The target is a DUF5629 domain-containing protein from an unclassified Pseudomonas.

Target sequence: MTQTLLTTIPTSDMLVIDGLYTFDFRLEDQHLHITTTEGREEKRWNFDLQQLQAATFDEASQSWTLTDGTGEHRLVCMNGATGNNNDEDEADDDA

Starting nanobody, numbered sequentially along the chain: EVQLVESGGGLVQAGGSLRLSCVASGITLSNHPVAWYRQPPGNERDWVATIYKRKLFFADSVKGRFTVSRDNAKNTLYLQMNSLEPEDTATYYCWDDYFGIWGQGTLVTVSS

Predicted structure:
Amino acid sequence: MTQTLLTTIPTSDMLVIDGLYTFDFRLEDQHLHITTTEGREEKRWNFDLQQLQAATFDEASQSWTLTDGTGEHRLVCMNGATGNNNDEDEADDDA
Amino acid sequence: EVQLVESGGGLVQAGGSLRLSCVASGITLSNHPVAWYRQPPGNERDWVATIYKRKLFFADSVKGRFTVSRDNAKNTLYLQMNSLEPEDTATYYCWDDYFGIWGQGTLVTVSS
């Protein structure tokens, strides 16, 4: 597989970073900014282009391993699935 | 006042099933992402599943065994847990991302 984080993130609905889900992320000038709020404490991660390019993908776990210079992080890029949920809120303006 | 209340936890044998409920008051659950987390005894809280609009997201450890549904008329989020394993033993929490609030938790114990 020749996936990269740079090509995967723009099509992702949600990220999970170090076990914390978030919809609050953006890829700006090939820098990834991720923010989560956990128990009213904001957590932030920032990755530059070199760090994003150095990320490795594990096919078995469907996750990326990358480093922000202070530690190693695990990132899962997820797209939602339609399942046995209540679909009353299916009005989605993505297109 | 905004509040989330989890219920449905209990003792169950491995291979069993439980359905957890999260009833919200003071907010409308369908307007923002809502999630289930769990905290195993002596460990950190782990993300389990998220629902946003009609899309569902699951942690690998529960994929295929757990499902989430929402009843908008009752303002209630459900977590259906099947094929339970002792490793699923934890206090389960409902989380509303927009208001940054947790419920009180409901304990699930899976015995072998």
């Amino acid at each position: 597989m020749t996936q990269t984080l740079l090509t995967t993130i723009p099509t992702s609905d949600m990220l999970v970073i170090d076990g914390l889900y978030t919809f609050d992320f953006r890829l700006e000038d090939q820098h990834l900014h991720i923010t989560t709020t956990e128990g009213r404490e904001e957590k932030r991660w920032n990755f530059d282009l070199q760090q994003l390019q150095a990320a490795t993908f594990d096919e078995a776990s469907q996750s990326w391993t990358l480093t922000d210079g202070t530690g190693e992080h695990r990132l899962v890029c997820m797209n939602g699935a339609t399942g046995n949920n209540n679909d009353e809120d299916e009005a989605d303006d993505d297109a | 006042e905004v509040q989330l209340v989890e219920s449905g936890g209990g003792l169950v044998q491995a291979g069993g099933s439980l359905r957890l409920s999260c009833v919200a008051s003071g907010i409308t659950l369908s307007n923002h992402p809502v999630a289930w987390y769990r905290q195993p005894p002596g460990n950190e809280r782990d993300w389990v599943a998220t629902i946003y609009k009609r899309k569902l997201f699951f942690a690998d450890s529960v994929k295929g065994r757990f499902t989430v549904s929402r009843d908008n008329a009752k303002n209630t989020l459900y977590l259906q847990m099947n094929s339970l394993e002792p490793e699923d033993t934890a206090t389960y929490y409902c989380w509303d991302d927009y208001f940054g609030i947790w419920g009180q938790g409901t304990l699930v114990t899976v015995s072998s």

All structures and effects on binding described here are computed predictions, not laboratory measurements.

Trial 1 changes the binder's arginine 54 to glutamate and phenylalanine 58 to tyrosine. In CDR2, Arg54 rests against target Glu90, and Phe58 grazes target Met78. Predicted affinity is about the same, so the starting design remains the parent sequence. The pose shifts, with Glu54 brushing target Thr82 and Tyr58 still grazing Met78, which suggests that neither position contributes much here.

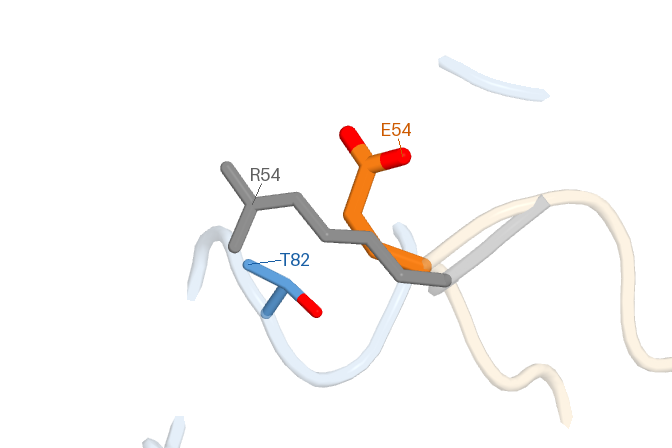
Arginine 54 to glutamate near target Thr82, with the old binder laid onto the new pose (old side chain gray, new one orange, target residues blue). Dashes in these pictures mark polar contacts in a single prediction; the discussion ignores those that don't recur across predictions.

Trial 2 changes threonine 50 to valine and lysine 53 to glutamate, both in CDR2. Thr50 lies against target Tyr21 and Phe23, while Lys53 only skims target Asn85. Predicted affinity is much higher, and this design becomes the parent sequence. In a shifted pose, Val50 also reaches target Met14, and Glu53 has no lasting contact. Trading a hydroxyl for a methyl group probably suits this nonpolar patch, although the two substitutions are not tested separately.

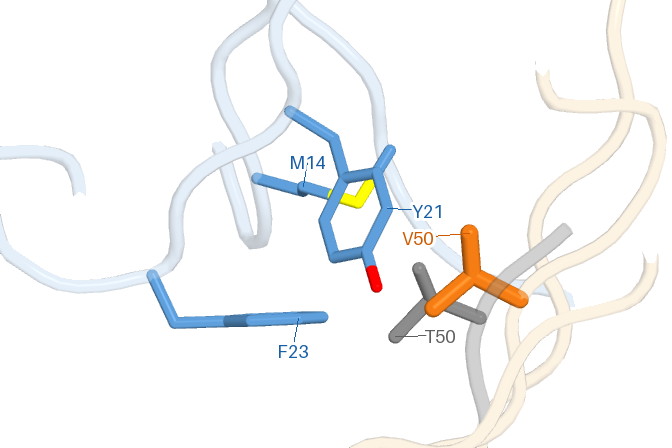
Threonine 50 to valine beside target Met14, Tyr21 and Phe23.

Trial 3 changes proline 33 to isoleucine and arginine 54 to glutamate. Pro33, in CDR1, sits on target Phe23. Arg54 now forms a backbone hydrogen bond with target Gly83 and leans on Asn85. The pair is predicted to weaken binding and is not kept. The pose shifts, Ile33 touches both Tyr21 and Phe23, and binder Trp95 gains a hydrogen bond to Tyr21. Glu54 only brushes target Thr82 and Asn84, so a looser hold on that loop may outweigh the gains.

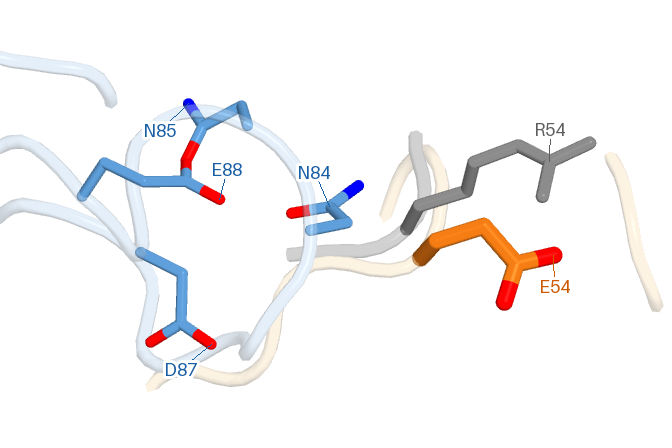
Arginine 54 to glutamate near target Asn84, Asn85, Asp87 and Glu88.

Trial 4 changes threonine 28 to serine, valine 50 to threonine, tyrosine 52 to arginine and arginine 54 to glutamate. Thr28, in CDR1, has no steady contact, Val50 meets target Met14, Tyr21 and Phe23, Tyr52 in CDR2 touches Phe23, and Arg54 holds Gly83 and Asn85. Predicted affinity is much lower, and the parent sequence stands. The pose shifts and binder Trp95 settles against Tyr21. Ser28, Thr50 and Arg52 match their predecessors' contacts, while Glu54 merely skims target Ala81 to Gly83. Returning a hydroxyl to the nonpolar patch is a plausible cost, though the other substitutions may share the blame.

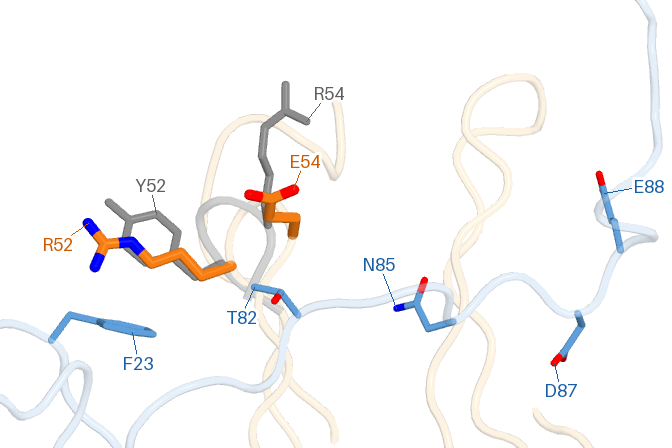
Arginine 54 to glutamate and tyrosine 52 to arginine, with target Phe23, Thr82, Asn85, Asp87 and Glu88.

Trial 5 changes proline 33 to valine, tyrosine 52 to threonine, lysine 55 to threonine and aspartate 97 to isoleucine. Pro33 and Tyr52 touch target Phe23. Lys55, in CDR2, forms a salt bridge with target Asp13 and rests on Gly80, and Asp97, in CDR3, hydrogen bonds to target Tyr21. The set is predicted to weaken binding greatly and is dropped. No reliable pose emerges. Threonine cannot supply the salt bridge, nor isoleucine the side-chain hydrogen bond, and either loss could matter.

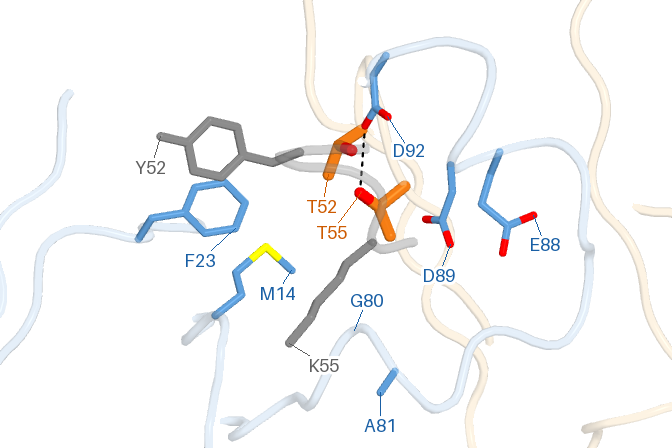
Lysine 55 to threonine and tyrosine 52 to threonine, with target residues including Met14, Phe23, Gly80 and Ala81.

Trial 6 changes phenylalanine 57 to valine and phenylalanine 58 to tryptophan. Phe57, in CDR2, nestles among target Asp13, Met14, Phe23, Met78, Asn79 and Gly80, whereas Phe58 grazes Met78. Predicted affinity is far lower, so neither substitution is kept. The binder cannot be placed with confidence. Valine is probably too small for the space the Phe57 ring fills, though the bulk of Trp58 may also interfere.

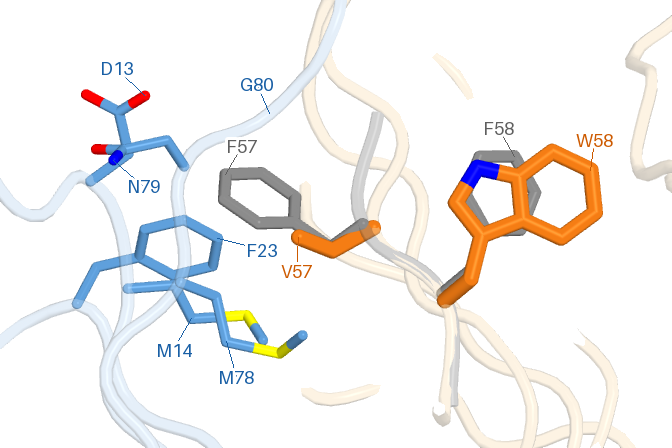
Phenylalanine 57 to valine and phenylalanine 58 to tryptophan, with target Asp13, Met14, Phe23 and Met78 to Gly80.

Trial 7 changes leucine 56 to glutamine and phenylalanine 57 to arginine. Leu56, in CDR2, makes a backbone hydrogen bond with target Ala81 and touches Gly83, and Phe57 occupies its site by target Met14 and Phe23. These substitutions are predicted to weaken binding sharply, leaving the parent sequence in place. The pose is too uncertain to read, but a charged side chain is likely a poor match for the largely nonpolar surroundings of position 57.

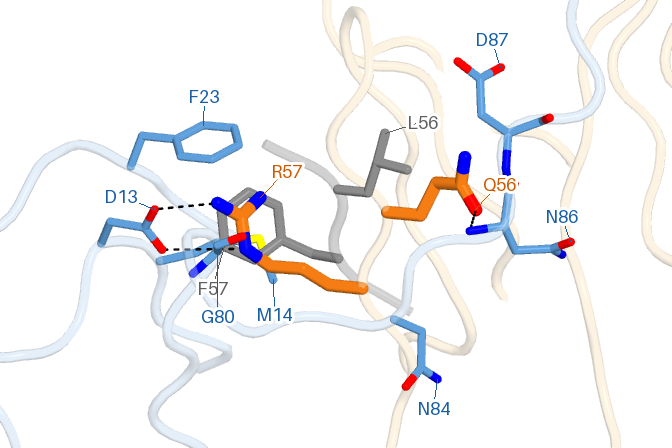
Phenylalanine 57 to arginine and leucine 56 to glutamine, with target residues including Asp13, Met14, Phe23 and Gly80.

Trial 8 changes arginine 54 to tyrosine and phenylalanine 57 to leucine. Arg54 engages target Gly83 and Asn85, and Phe57 spans the site from target Asp13 to Gly80. Predicted affinity is much lower, and the design is set aside. Tyr54 keeps Asn85 but loses the backbone bond, and Leu57 keeps the ring's neighbors except Asp13. The hydrogen bond to target Tyr21 passes from binder Asp97 to Trp95. Hydrophobicity alone may not be enough at position 57, though Tyr54 could contribute to the drop.

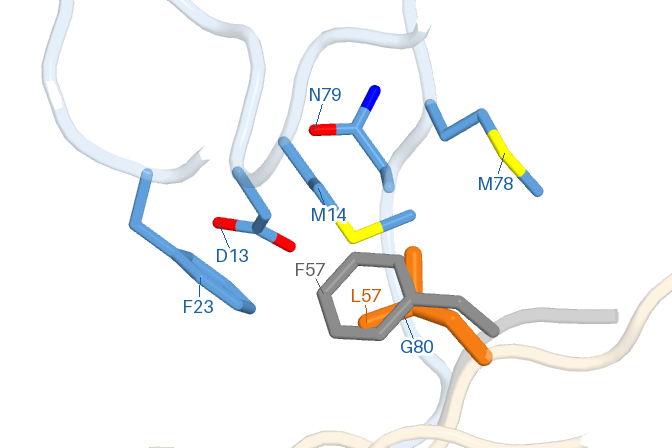
Phenylalanine 57 to leucine among target Asp13, Met14, Phe23 and Met78 to Gly80.

Trial 9 changes leucine 56 to glutamine and phenylalanine 58 to methionine. Leu56 contacts target Ala81 and Gly83, and Phe58 lies at the edge of target Met78. Predicted affinity is essentially unchanged, as is the parent sequence. Gln56 keeps the backbone bond to Ala81 but leaves Gly83, Met58 grazes Met78, and framework Trp47 gains a hydrogen bond to the backbone of target Gly19. This tolerance of Gln56 points to Arg57 as the likely problem in trial 7.

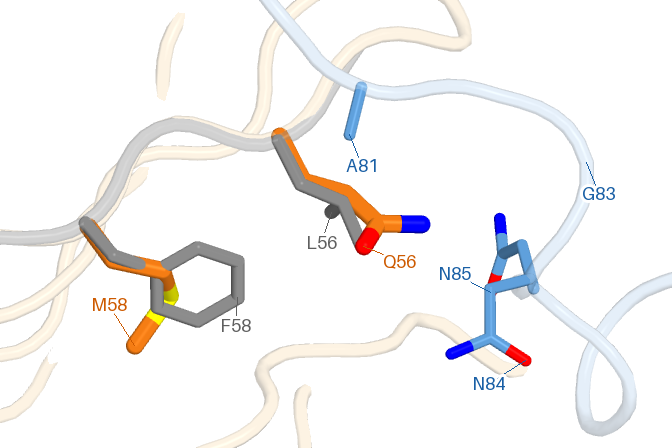
Leucine 56 to glutamine and phenylalanine 58 to methionine, with target Ala81, Gly83, Asn84 and Asn85.

Trial 10 changes valine 34 to methionine and tyrosine 52 to arginine. Val34, in CDR1, makes no regular contact with the target, and Tyr52 lies on target Phe23. The pair is predicted to strengthen binding, and both enter the parent sequence. Met34 likewise stays off the target and Arg52 still meets Phe23, so the contacts do not explain the gain. Arginine can stack on an aromatic ring and may suit this acidic target, but Met34 could equally act through the binder's fold.

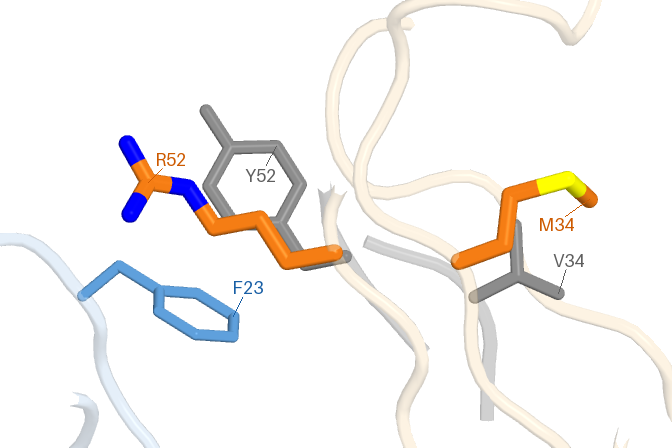
Tyrosine 52 to arginine and valine 34 to methionine, with target Phe23.

Trial 11 changes proline 33 to isoleucine, arginine 54 to glutamate, leucine 56 to glycine and phenylalanine 99 to asparagine. Pro33 touches target Phe23, and Arg54 has its backbone bond to Gly83 and now a salt bridge with target Asp87. Leu56 contacts Ala81 and Gly83, and Phe99, in CDR3, skims target Arg40. Predicted affinity is higher, and all four substitutions are carried forward. Ile33 stays on Phe23, Glu54 only brushes Ala81 and Thr82, Gly56 keeps the backbone bond to Ala81, and Asn99 has no stable contact. With contacts mostly lost, the reason is unclear. Ile33 and Glu54 together fare worse in trial 3, so their effect seems to depend on the surrounding sequence.

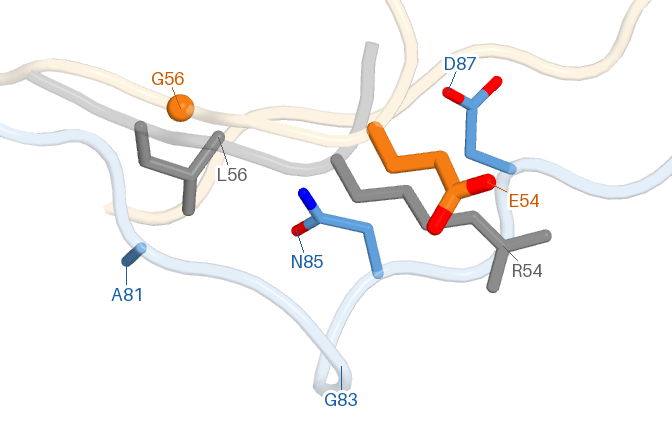
Arginine 54 to glutamate and leucine 56 to glycine, with target Ala81, Gly83, Asn85 and Asp87.

Trial 12 changes glutamate 54 to glutamine and phenylalanine 57 to isoleucine. Glu54 brushes target Ala81 and Thr82, while Phe57 contacts target Asp13, Met14, Phe23, Asn79 and Gly80. This is predicted to weaken binding substantially and is not adopted. Gln54 remains peripheral, and Ile57 picks up Met78 but loses Asp13 and Asn79. The likelier cause is that a branched side chain fills the site less well than a flat ring.

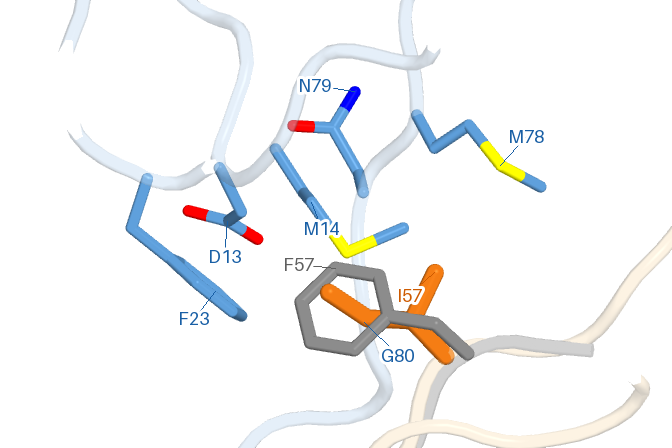
Phenylalanine 57 to isoleucine among target Asp13, Met14, Phe23 and Met78 to Gly80.

Trial 13 changes isoleucine 33 to alanine and valine 50 to alanine. Both residues touch target Phe23, and Val50 also meets Met14 and Tyr21. Predicted affinity is far lower, so the parent sequence is retained. In a shifted pose, Ala33 still touches Phe23, but Ala50 reaches only Tyr21, and binder Trp47 loses its hydrogen bond to Gly19. The smaller side chains probably leave the nonpolar patch underfilled.

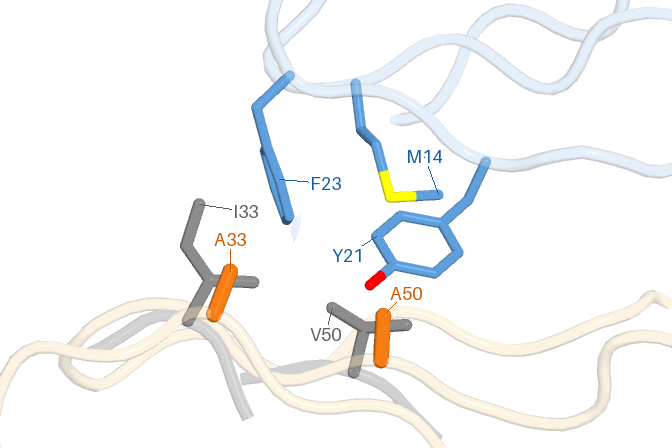
Valine 50 to alanine and isoleucine 33 to alanine, with target Met14, Tyr21 and Phe23.

Trial 14 changes arginine 52 to serine and phenylalanine 57 to methionine. Both touch target Phe23, with Phe57 extending to Asp13, Met14, Asn79 and Gly80. The design is predicted to bind much more weakly and is discarded. It yields no dependable pose. Serine may be too short to reach Phe23, and flexible methionine may be a poor stand-in for the ring.

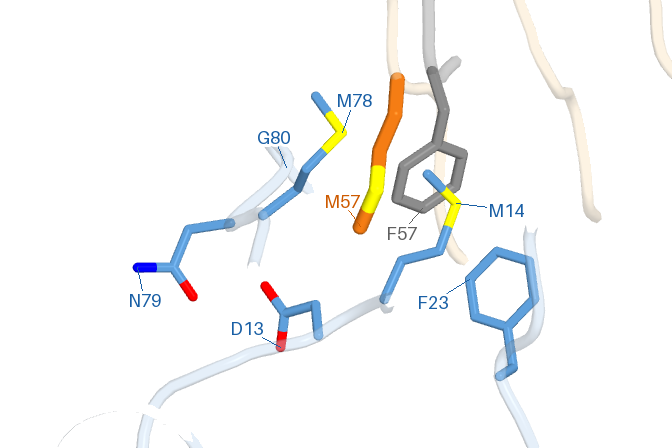
Phenylalanine 57 to methionine among target Asp13, Met14, Phe23 and Met78 to Gly80.

Trial 15 changes valine 50 to tryptophan and lysine 55 to glutamine. Val50 fits against target Met14, Tyr21 and Phe23, and Lys55 pairs with target Asp13 and rests on Gly80. Predicted affinity is much lower, and neither is carried forward. The binder's placement is uncertain. Tryptophan likely crowds a space that suits valine, and neutral glutamine cannot form the salt bridge.

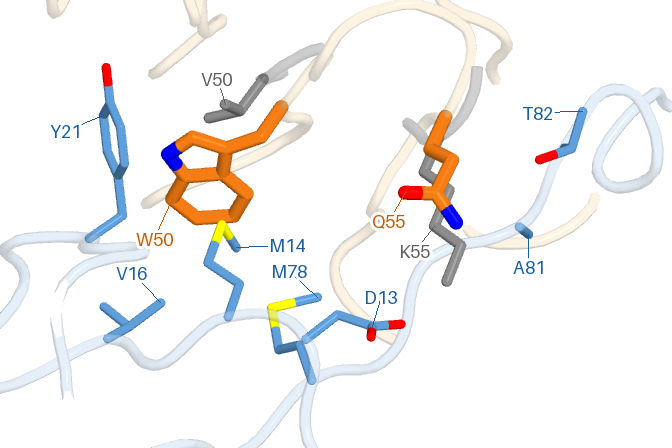
Valine 50 to tryptophan and lysine 55 to glutamine, with target residues including Asp13, Met14, Val16 and Tyr21.

Trial 16 changes isoleucine 33 to valine, arginine 52 to tyrosine, glutamate 53 to alanine and phenylalanine 57 to arginine. Ile33 and Arg52 touch target Phe23, Glu53 has no steady partner, and Phe57 fills its usual site. The combination is predicted to weaken binding greatly and is not kept. The binder docks differently: Val33 moves to target Val16, Gly19 and Tyr21, Tyr52 to Met14 and Met78, Ala53 to Tyr21 and Phe23, and Arg57 to Met78 and Asn85. Losing the Phe57 ring plausibly unseats the original pose.

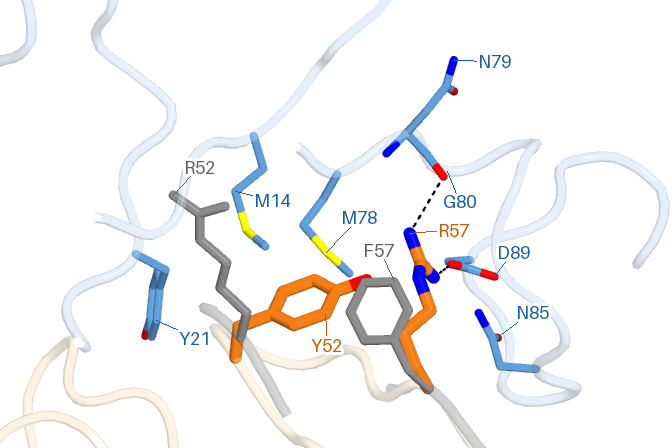
Phenylalanine 57 to arginine and arginine 52 to tyrosine, with the old binder laid onto the new pose and target residues including Met14, Tyr21, Met78 and Asn85.

The best design is the one from trial 11, with a confidently modelled interface and much higher predicted affinity than the start. It carries Ile33, Met34, Val50, Arg52, Glu53, Glu54, Gly56 and Asn99.

Final sequence: EVQLVESGGGLVQAGGSLRLSCVASGITLSNHIMAWYRQPPGNERDWVAVIREEKGFFADSVKGRFTVSRDNAKNTLYLQMNSLEPEDTATYYCWDDYNGIWGQGTLVTVSS

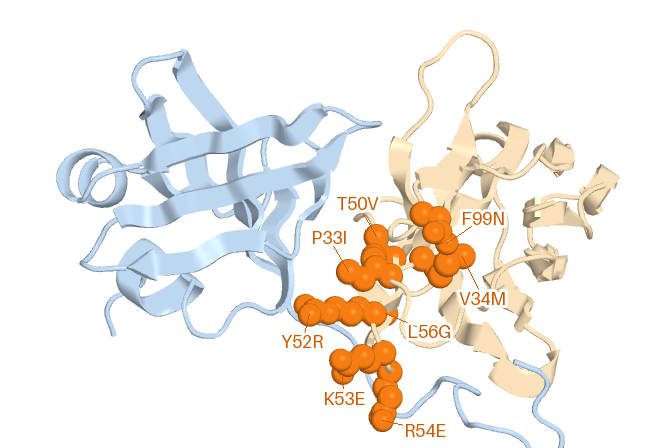
The whole final complex, target in pale blue and binder in pale orange, with side chains that differ from the start as orange spheres.

The predictions favor a binder that closely covers the target's Met14, Tyr21 and Phe23. Although no substitution is tested alone, the most consistent preference is for phenylalanine at binder position 57, since every design with an aliphatic or charged replacement has much lower predicted affinity. Position 50 favors compact, nonpolar valine over polar threonine, small alanine or bulky tryptophan. Ile33 and Arg52 cover target Phe23, though proline and tyrosine also fit there.

Around this core, the predictions favor keeping Lys55 paired with target Asp13 and Asp97 hydrogen bonded to target Tyr21. Binder Ala35, Tyr37, Trp47 and Trp95 also meet Tyr21, but are never varied. Position 56 bonds to target Ala81 through its backbone and accepts varied side chains, position 58 accepts tyrosine or methionine, and the salt bridge from position 54 appears dispensable. The changes to avoid are removing the ring at 57, altering the size or polarity of 50, and neutralizing 55.